Side-chain swaps in a minibinder against a PIN domain-containing protein

The starting design is an 81-residue helical minibinder that lays its first two helices against a PIN domain-containing protein from Enterobacterales. All structures and binding outcomes described here are computed predictions, not measurements.

Target sequence: MAFNGKILSNVYNINKYTPKGSDSFFVDTNVWFWLTYSKGIPSNRQYLQSYNQFINSVLGKNATLFHSGLSLAELAHIIEKSEREIHEKVVSKKISTKDFRHIYSNERNAAINEIKTSWLQVESLATQIKINVCEELTNECVSLMPNNTLDGYDLMIHESMKSSGVLNIITDDGDYTTADGLNVYTSNANVLSAAASQNKLAN

Starting design: MFSKDNIEALKEIFRKAAKKAADDGEDYLFMFEKRNVFSGLVNGGEVDDDDDILKYFDKDDRKTFKSIVKEYRKARSESDD

Co-folded model of the target and the binder:
């Protein structure tokens, strides 16, 4: 699907970039999910392995990776959803998030173990940036909402990265390109094509 | 949970291991074994001398990693009491 957003960021193709030891990157939670969760990349989405290859390259070149404390909440949600949907297929019925937590305790405990396994990996690979959710941050985000396509959570991440001096994000989400101030490192073909046509592709 | 000092040691260990895996052409196996060792930890396992992840660590890092695992298991056992 073509990417139609106006690109304000610089965009890098991760398949054509070699990390340097002085580089630092914030890693989007979906990238953590693909890297750390045993069922993160299904057989029909193997193209996402380019993110795992890039993360390994970052580590092997002695560059720095970052996460946020909110990354746990998002990662836990995504993993629980995946495990719940797998169980829905086993029992051939929809399972609400409340029922999963309250009725399917064995399956919920397995999901919790997956979440812990993923988070231990994130902690062993990356440094936390601070996100101070306060009136100053929320007011800034509200004022910026008309100027980009990030949701409120991602906009808080974007603004916290800028204030922390971490300007590079690894993500497949093109919405990060619609806000100024960051460099977006991606393998998303539609975003890369749009960045090239808008003269924003840096490599 | 890992202590702050042990988190920093793990980052150094895995950064060096990622370089060794890349040099050996084994990035994919390294990722698989990294996930496996943490899955074992979460499920109450131990790190044996023949665990495949250890081949990416030098001798000092193997000792440090095993010490970190022992601290994790001890802390987990005390919280279960």
């Amino acid at each position: 699907m073509a990417f139609n957003g106006k690109i304000l960021s610089n965009v890098y193709n991760i398949n054509k970039y070699t990390p340097k030891g002085s580089d630092s990157f914030f890693v989007d939670t979906n990238v953590w999910f693909w890297l750390t969760y045993s069922k993160g990349i299904p057989s029909n989405r193997q193209y996402l392995q380019s993110y795992n290859q890039f993360i390994n390259s970052v580590l092997g070149k002695n560059a720095t990776l970052f996460h946020s404390g909110l990354s746990l909440a998002e990662l836990a949600h995504i993993i629980e959803k995946s495990e719940r949907e797998i169980h829905e297929k086993v029992v051939s019925k929809k399972i609400s998030t409340k029922d999963f937590r309250h009725i399917y305790s064995n399956e919920r405990n397995a999901a919790i173990n997956e979440i812990k396994t993923s988070w231990l990996q994130v902690e062993s690979l990356a440094t936390q940036i601070k996100i101070n959710v306060c009136e100053e941050l929320t007011n800034e985000c509200v004022s910026l909402m008309p100027n980009n396509t990030l949701d409120g959570y991602d906009l808080m991440i974007h603004e916290s990265m800028k204030s922390s001096g971490v300007l590079n994000i690894i993500t497949d989400d093109g919405d990060y390109t619609t806000a100024d101030g960051l460099n977006v490192y991606t393998s998303n073909a539609n975003v890369l094509s749009a960045a090239a046509s808008q003269n924003k592709l840096a490599n | 949970m890992f202590s702050k000092d042990n988190i920093e040691a793990l980052k150094e260990i895995f950064r060096k291991a990622a370089k060794k895996a890349a040099d050996d052409g084994e990035d994919y196996l390294f990722m698989f074994e990294k996930r496996n060792v943490f899955s074992g930890l979460v499920n109450g396992g131990e790190v044996d001398d023949d665990d495949d992840i250890l081949k990416y660590f030098d001798k000092d890092d193997r000792k440090t990693f095993k010490s970190i695992v022992k601290e994790y298991r001890k802390a987990r056992s005390e919280s279960d009491d």

Much of the interface follows a target helix from Asn113 to Leu125, met by binder Phe2, Leu10, Phe14, Phe38, Val42 and Tyr72, with polar contacts from Lys34 and Asn43. Binder Arg15, Ala18, Lys19, Asp27 and Met31 face a neighbouring patch around target Asn56, Leu59, Gly60 and Asn62, while binder Arg35 reaches the target stretch from Leu35 to Ser38. Each mutant is made from, and compared with, the working design, meaning the best one so far.

Mutant 1. Arg15His/Met31Tyr alters both main helices of the binder. Arg15, in helix 1, hydrogen-bonds to and rests against target Asn62, and Met31, in helix 2, lies against target Leu35 and Asn56. The mutant ranks far lower, and no reliable bound arrangement emerges. Histidine may be too short to reach the loop, or the rigid tyrosine ring may not fit where methionine did, but the effects cannot be separated.

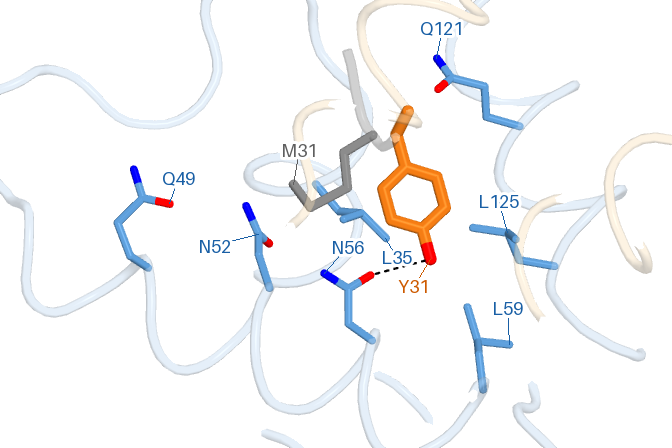
Met31Tyr near target Leu35, Asn52, Asn56 and Leu125, with the old side chain in gray, the new one in orange and target residues in blue. The close-ups each come from a single predicted structure, whose polar contacts are dashed; the text goes by what most predictions agree on, which may be fewer bonds.

Mutant 2. Ala22Lys/Arg35Gly pairs a position that has no consistent target contact with one that has several. Binder Arg35 hydrogen-bonds to the backbone of target Leu35 and lies along Ser38 and Gln121. The modelled interaction gets much weaker, leaving the binder's placement uncertain. Glycine removes the whole side chain and tends to loosen a helix, so it is the likelier cause, although Lys22 may contribute.

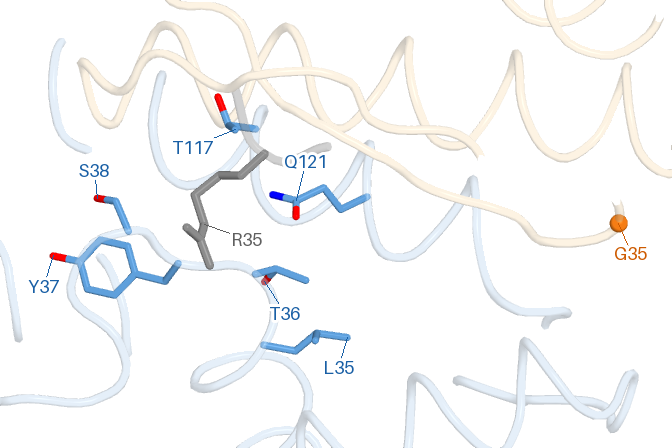
Arg35Gly, overlaid on the earlier design's pose, near target Leu35, Ser38 and Gln121.

Mutant 3. Leu10Lys replaces a helix 1 leucine that sits against target Ser124. This swap ranks far lower and yields no dependable docking. A charged side chain is probably costly in this largely nonpolar part of the interface, and it may also disturb the binder's own packing.

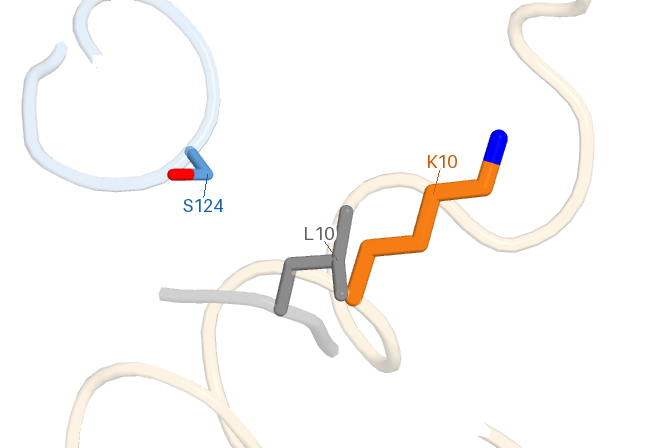
Leu10Lys beside target Ser124.

Mutant 4. Lys34Arg/Phe38Tyr makes two conservative swaps in helix 2. Binder Lys34 hydrogen-bonds to target Gln121 and touches Leu125, while Phe38 covers target Leu120, Gln121 and Ser124. The mutant ranks lower. Arg34 keeps the Leu125 contact but not the hydrogen bond. Tyr38 still meets Leu120 and Gln121 and now hydrogen-bonds to Ser124, which binder Phe14 no longer touches. The new polar contact may come at the expense of close packing, though either swap could be responsible.

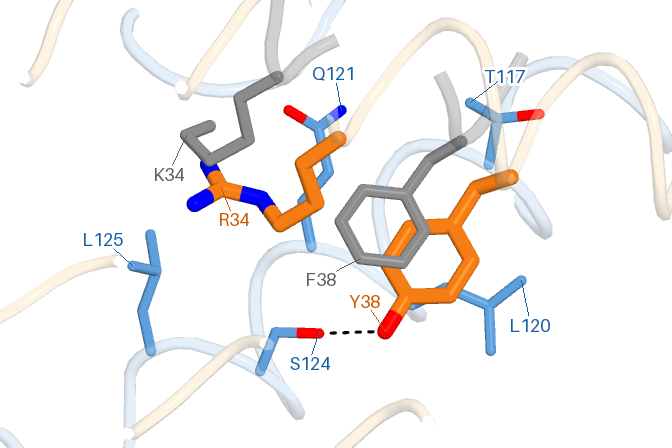
Lys34Arg/Phe38Tyr with target Leu120, Gln121, Ser124 and Leu125.

Mutant 5. Phe2Tyr adds a hydroxyl to a ring in the binder's N-terminal loop that rests on target Leu120. The modelled interaction becomes much weaker. Tyr2 has no lasting contact with the target, and binder Phe14 loses its contact with target Ser124. The more polar ring may settle less readily against leucine, with effects that spread to helix 1.

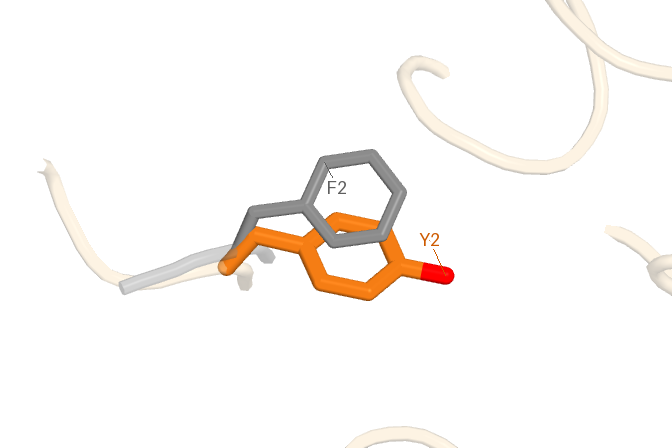
Phe2Tyr, with the old binder overlaid on the new pose and no target residue near enough to draw.

Mutant 6. Lys11Tyr/Tyr28Thr changes two well-separated binder positions. Lys11, in helix 1, runs past target Ser124 and Ala126 and hydrogen-bonds to Thr127, and Tyr28, in helix 2, touches target Gln49. The pair ranks far lower, with no trustworthy placement on the target. Tyrosine may be unable to copy lysine's flexible reach, and threonine is both short and poorly suited to helices, so either could explain the loss.

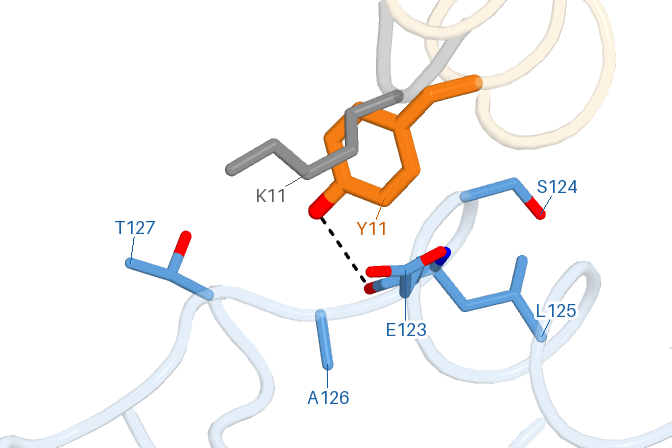
Lys11Tyr near target Ser124, Ala126 and Thr127.

Mutant 7. Arg15Lys keeps the positive charge at the helix 1 position that touches and hydrogen-bonds to target Asn62. The modelled interaction gets stronger, and this mutant becomes the working design. Lys15 still lies against Asn62, but its hydrogen bond goes to the backbone of target Ala63. The compact amino group probably suits this loop better than arginine's broad, flat tip.

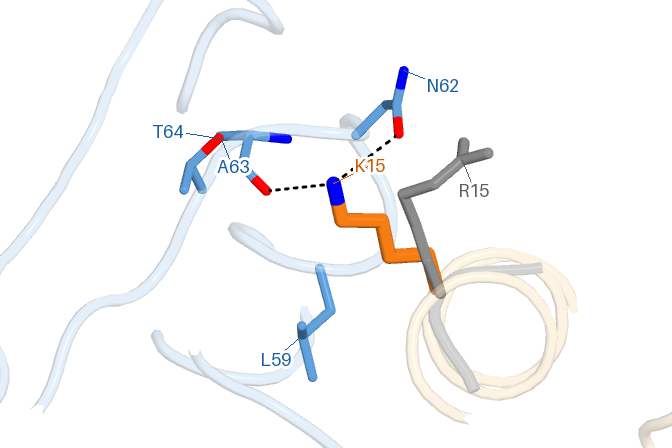
Arg15Lys with target Leu59, Asn62, Ala63 and Thr64.

Mutant 8. Asp27Pro/Asp50Glu replaces two binder aspartates. Asp27, in helix 2, touches target Asn56, whereas Asp50 lies in a loop without a regular target partner. The mutant ranks far below the working design, and its bound position is unresolved. Proline lacks a backbone NH and can distort a helix, which makes it the more plausible cause, but it is not tested alone.

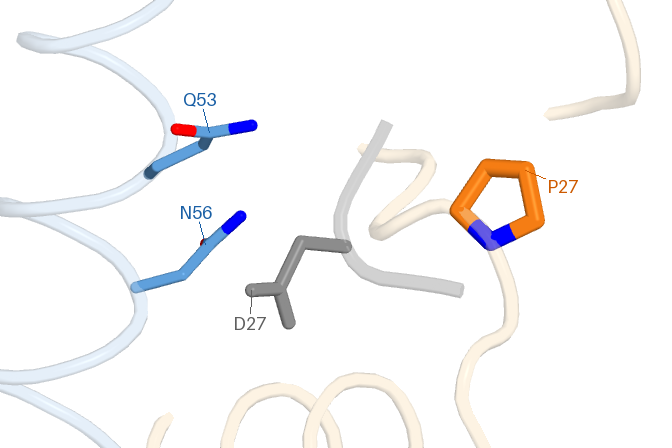
Asp27Pro, overlaid on the earlier design's pose, near target Gln53 and Asn56.

Mutant 9. Lys34Ile puts a branched hydrocarbon in place of the helix 2 lysine that hydrogen-bonds to target Gln121 and touches Leu125. The ranking is essentially unchanged, so the swap is not kept. Ile34 only grazes those residues, and binder Met31 loses contact with target Asn56. The lysine's hydrogen bond thus appears dispensable.

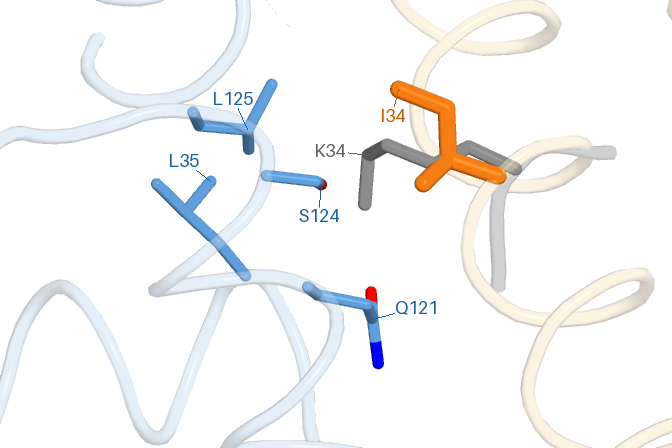
Lys34Ile with target Gln121, Ser124 and Leu125.

Mutant 10. Asn43Asp turns an amide into a carboxylate where binder helix 2 hydrogen-bonds to target Asn113. The modelled interaction weakens sharply. Asp43 makes only a glancing contact with Asn113. Although similar in size, aspartate cannot donate a side-chain hydrogen bond and is harder to strip of water, either of which could account for the drop.

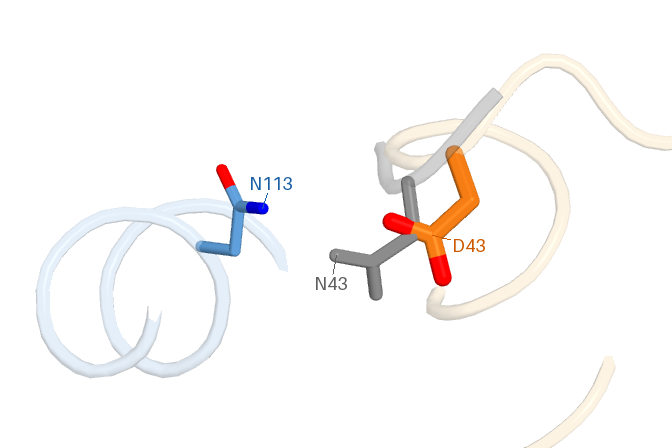
Asn43Asp beside target Asn113.

Mutant 11. Lys15Leu/Arg35Glu replaces two basic binder residues. Lys15 touches target Asn62 and hydrogen-bonds to the Ala63 backbone, and Arg35 lies against target Ser38 and Gln121. This mutant ranks far lower and has no well-defined binding position. Leucine cannot make the lysine's hydrogen bond, and glutamate is shorter than arginine and opposite in charge. Both changes plausibly hurt, but their shares are unknown.

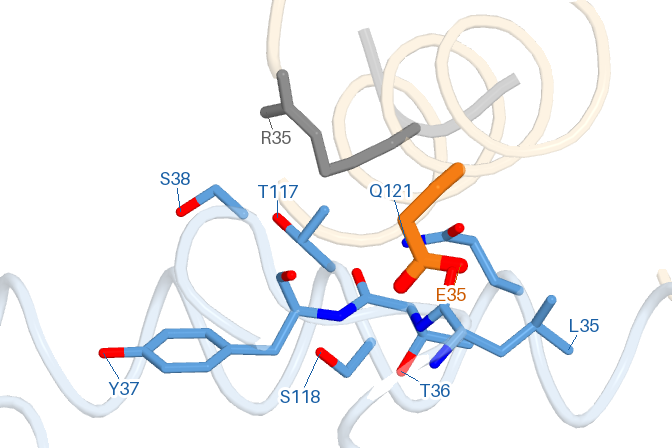
Arg35Glu, overlaid on the earlier design's pose, near target Tyr37, Ser38 and Gln121.

Mutant 12. Arg35Leu changes only the binder arginine that meets target Ser38 and Gln121. The modelled interaction is much weaker. The binder adopts a different pose, in which its new leucine lies against target Leu120 and Gln121 and does not reach Ser38. Together with the glycine and glutamate mutants, this suggests that arginine's length and polar tip help hold the binder's orientation.

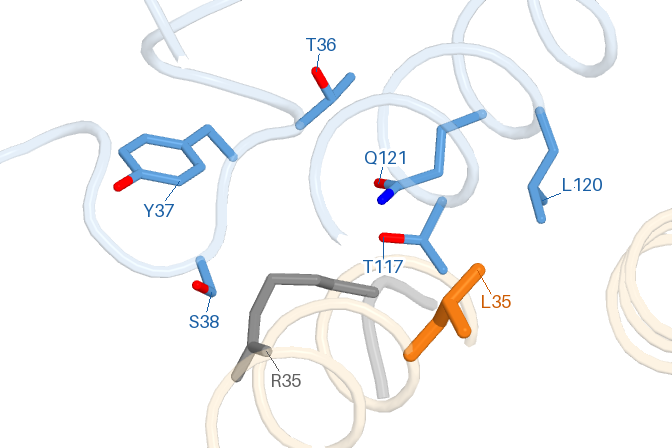
Arg35Leu with target Ser38, Leu120 and Gln121.

Mutant 13. Phe14Tyr adds a hydroxyl to the helix 1 ring that sits on target Ser124 and Leu125. It ranks far lower. Tyr14 keeps the same partners, while binder Met1 gains contact with target Lys116, binder Arg76 gains target Asn113, and binder Val42 loses Asn113. These contacts do not explain so large a drop, though burying a hydroxyl may be costly.

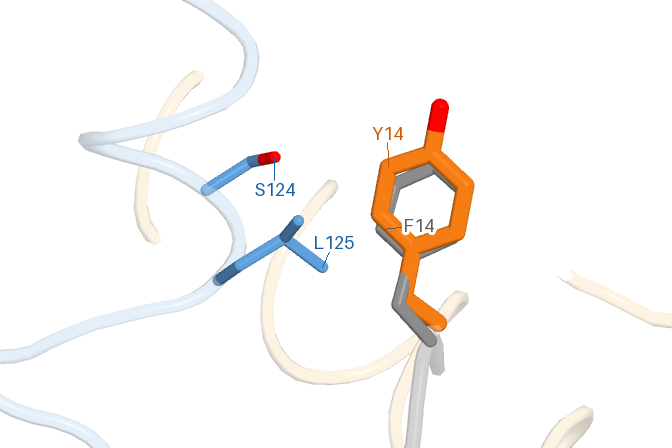
Phe14Tyr against target Ser124 and Leu125.

Mutant 14. Lys34Ile/Ser77Ala again replaces the binder lysine that engages target Gln121 and Leu125, this time along with a helix 4 serine that has no stable target contact. The mutant ranks about level with the working design and is not carried forward. Ile34 rests against Gln121, and Ala77 likewise finds no steady partner, consistent with neither swap mattering much here.

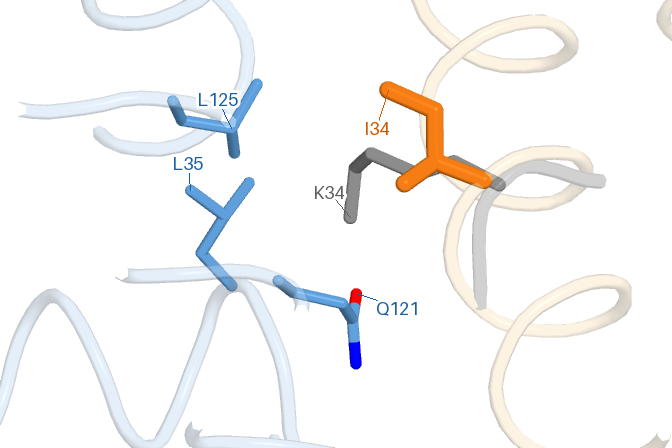
Lys34Ile with target Leu35, Gln121 and Leu125.

Mutant 15. Met31Leu/Lys34Ile changes neighbouring turns of helix 2. Binder Met31 touches target Leu35 and Asn56, and Lys34 contacts target Leu125 and hydrogen-bonds to Gln121. The mutant ranks higher and becomes the working design, with both swaps joining Lys15. Leu31 nestles among target Leu35, Asn52, Ile55 and Leu125, whereas Ile34 only brushes Gln121, Ser124 and Leu125. Because Lys34Ile alone is neutral, the gain probably comes from branched leucine filling this mostly nonpolar pocket, although it may depend on having Ile34 alongside.

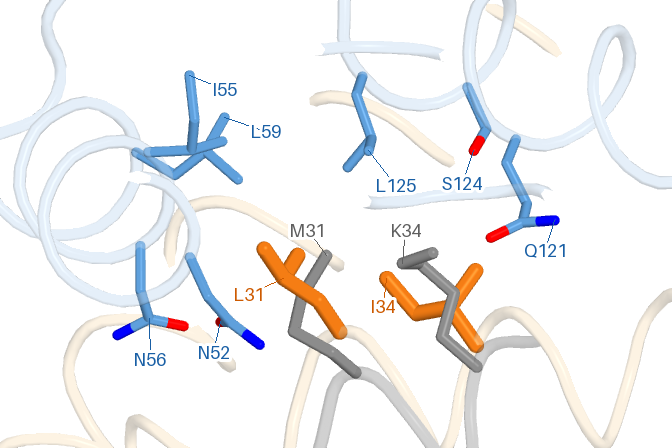
Met31Leu/Lys34Ile with target Asn52, Ile55, Gln121 and Leu125.

Mutant 16. Ile34Trp places a large aromatic ring where the binder's isoleucine lightly touches target Gln121, Ser124 and Leu125. The modelled interaction gets far weaker, and no convincing complex forms. A position that accepts lysine or isoleucine probably lacks room for a rigid indole.

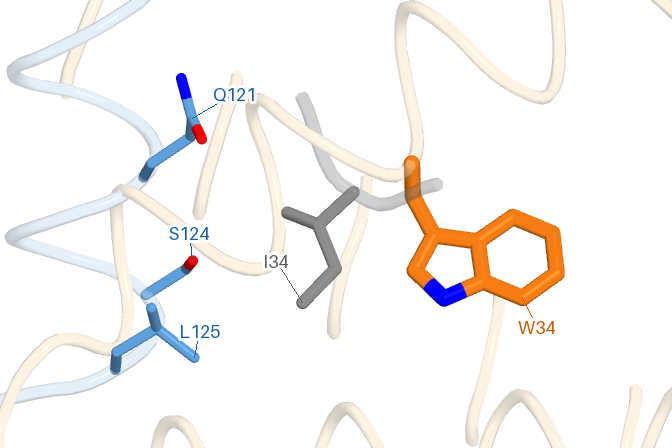
Ile34Trp, overlaid on the earlier design's pose, near target Gln121, Ser124 and Leu125.

The best design overall is mutant 15, which carries Arg15Lys/Met31Leu/Lys34Ile. It ranks higher than the starting design, and its interface is predicted with confidence.

Final design: MFSKDNIEALKEIFKKAAKKAADDGEDYLFLFEIRNVFSGLVNGGEVDDDDDILKYFDKDDRKTFKSIVKEYRKARSESDD

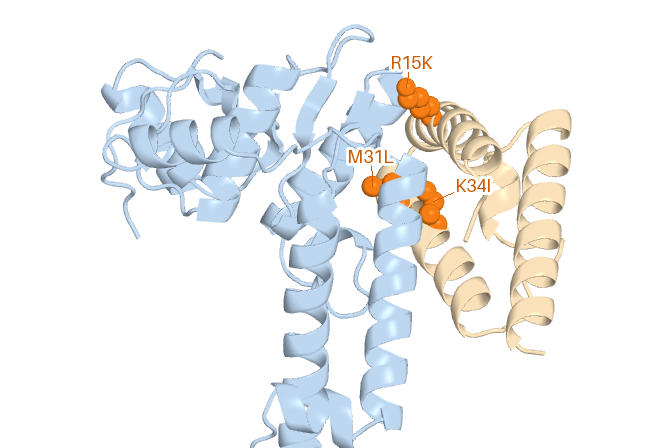
The whole final complex, with the target in pale blue, the binder in pale orange and the side chains that differ from the start as orange spheres.

The predictions favor a binder that covers the target's Leu120 to Leu125 surface with nonpolar side chains: phenylalanine at binder positions 2, 14 and 38, and leucine at 10. Leucine is also favored at 31, in the pocket formed by target Leu35, Ile55 and Leu125. Around this centre, they favor specific polar groups on the binder: Lys15 for the target Ala63 backbone, Asn43 for target Asn113, and Arg35, which in the final model touches target Thr36, Ser38 and Gln121 and hydrogen-bonds to the Tyr37 backbone. Binder position 34 accepts lysine or isoleucine.

The predictions disfavor tyrosine at binder position 2 or 14, lysine at 10, tryptophan at 34, leucine at 35 and aspartate at 43. The evidence against tyrosine at 11, 31 or 38, histidine or leucine at 15, proline at 27, threonine at 28, arginine at 34, and glycine or glutamate at 35 is less direct, because each appears only in a double mutant.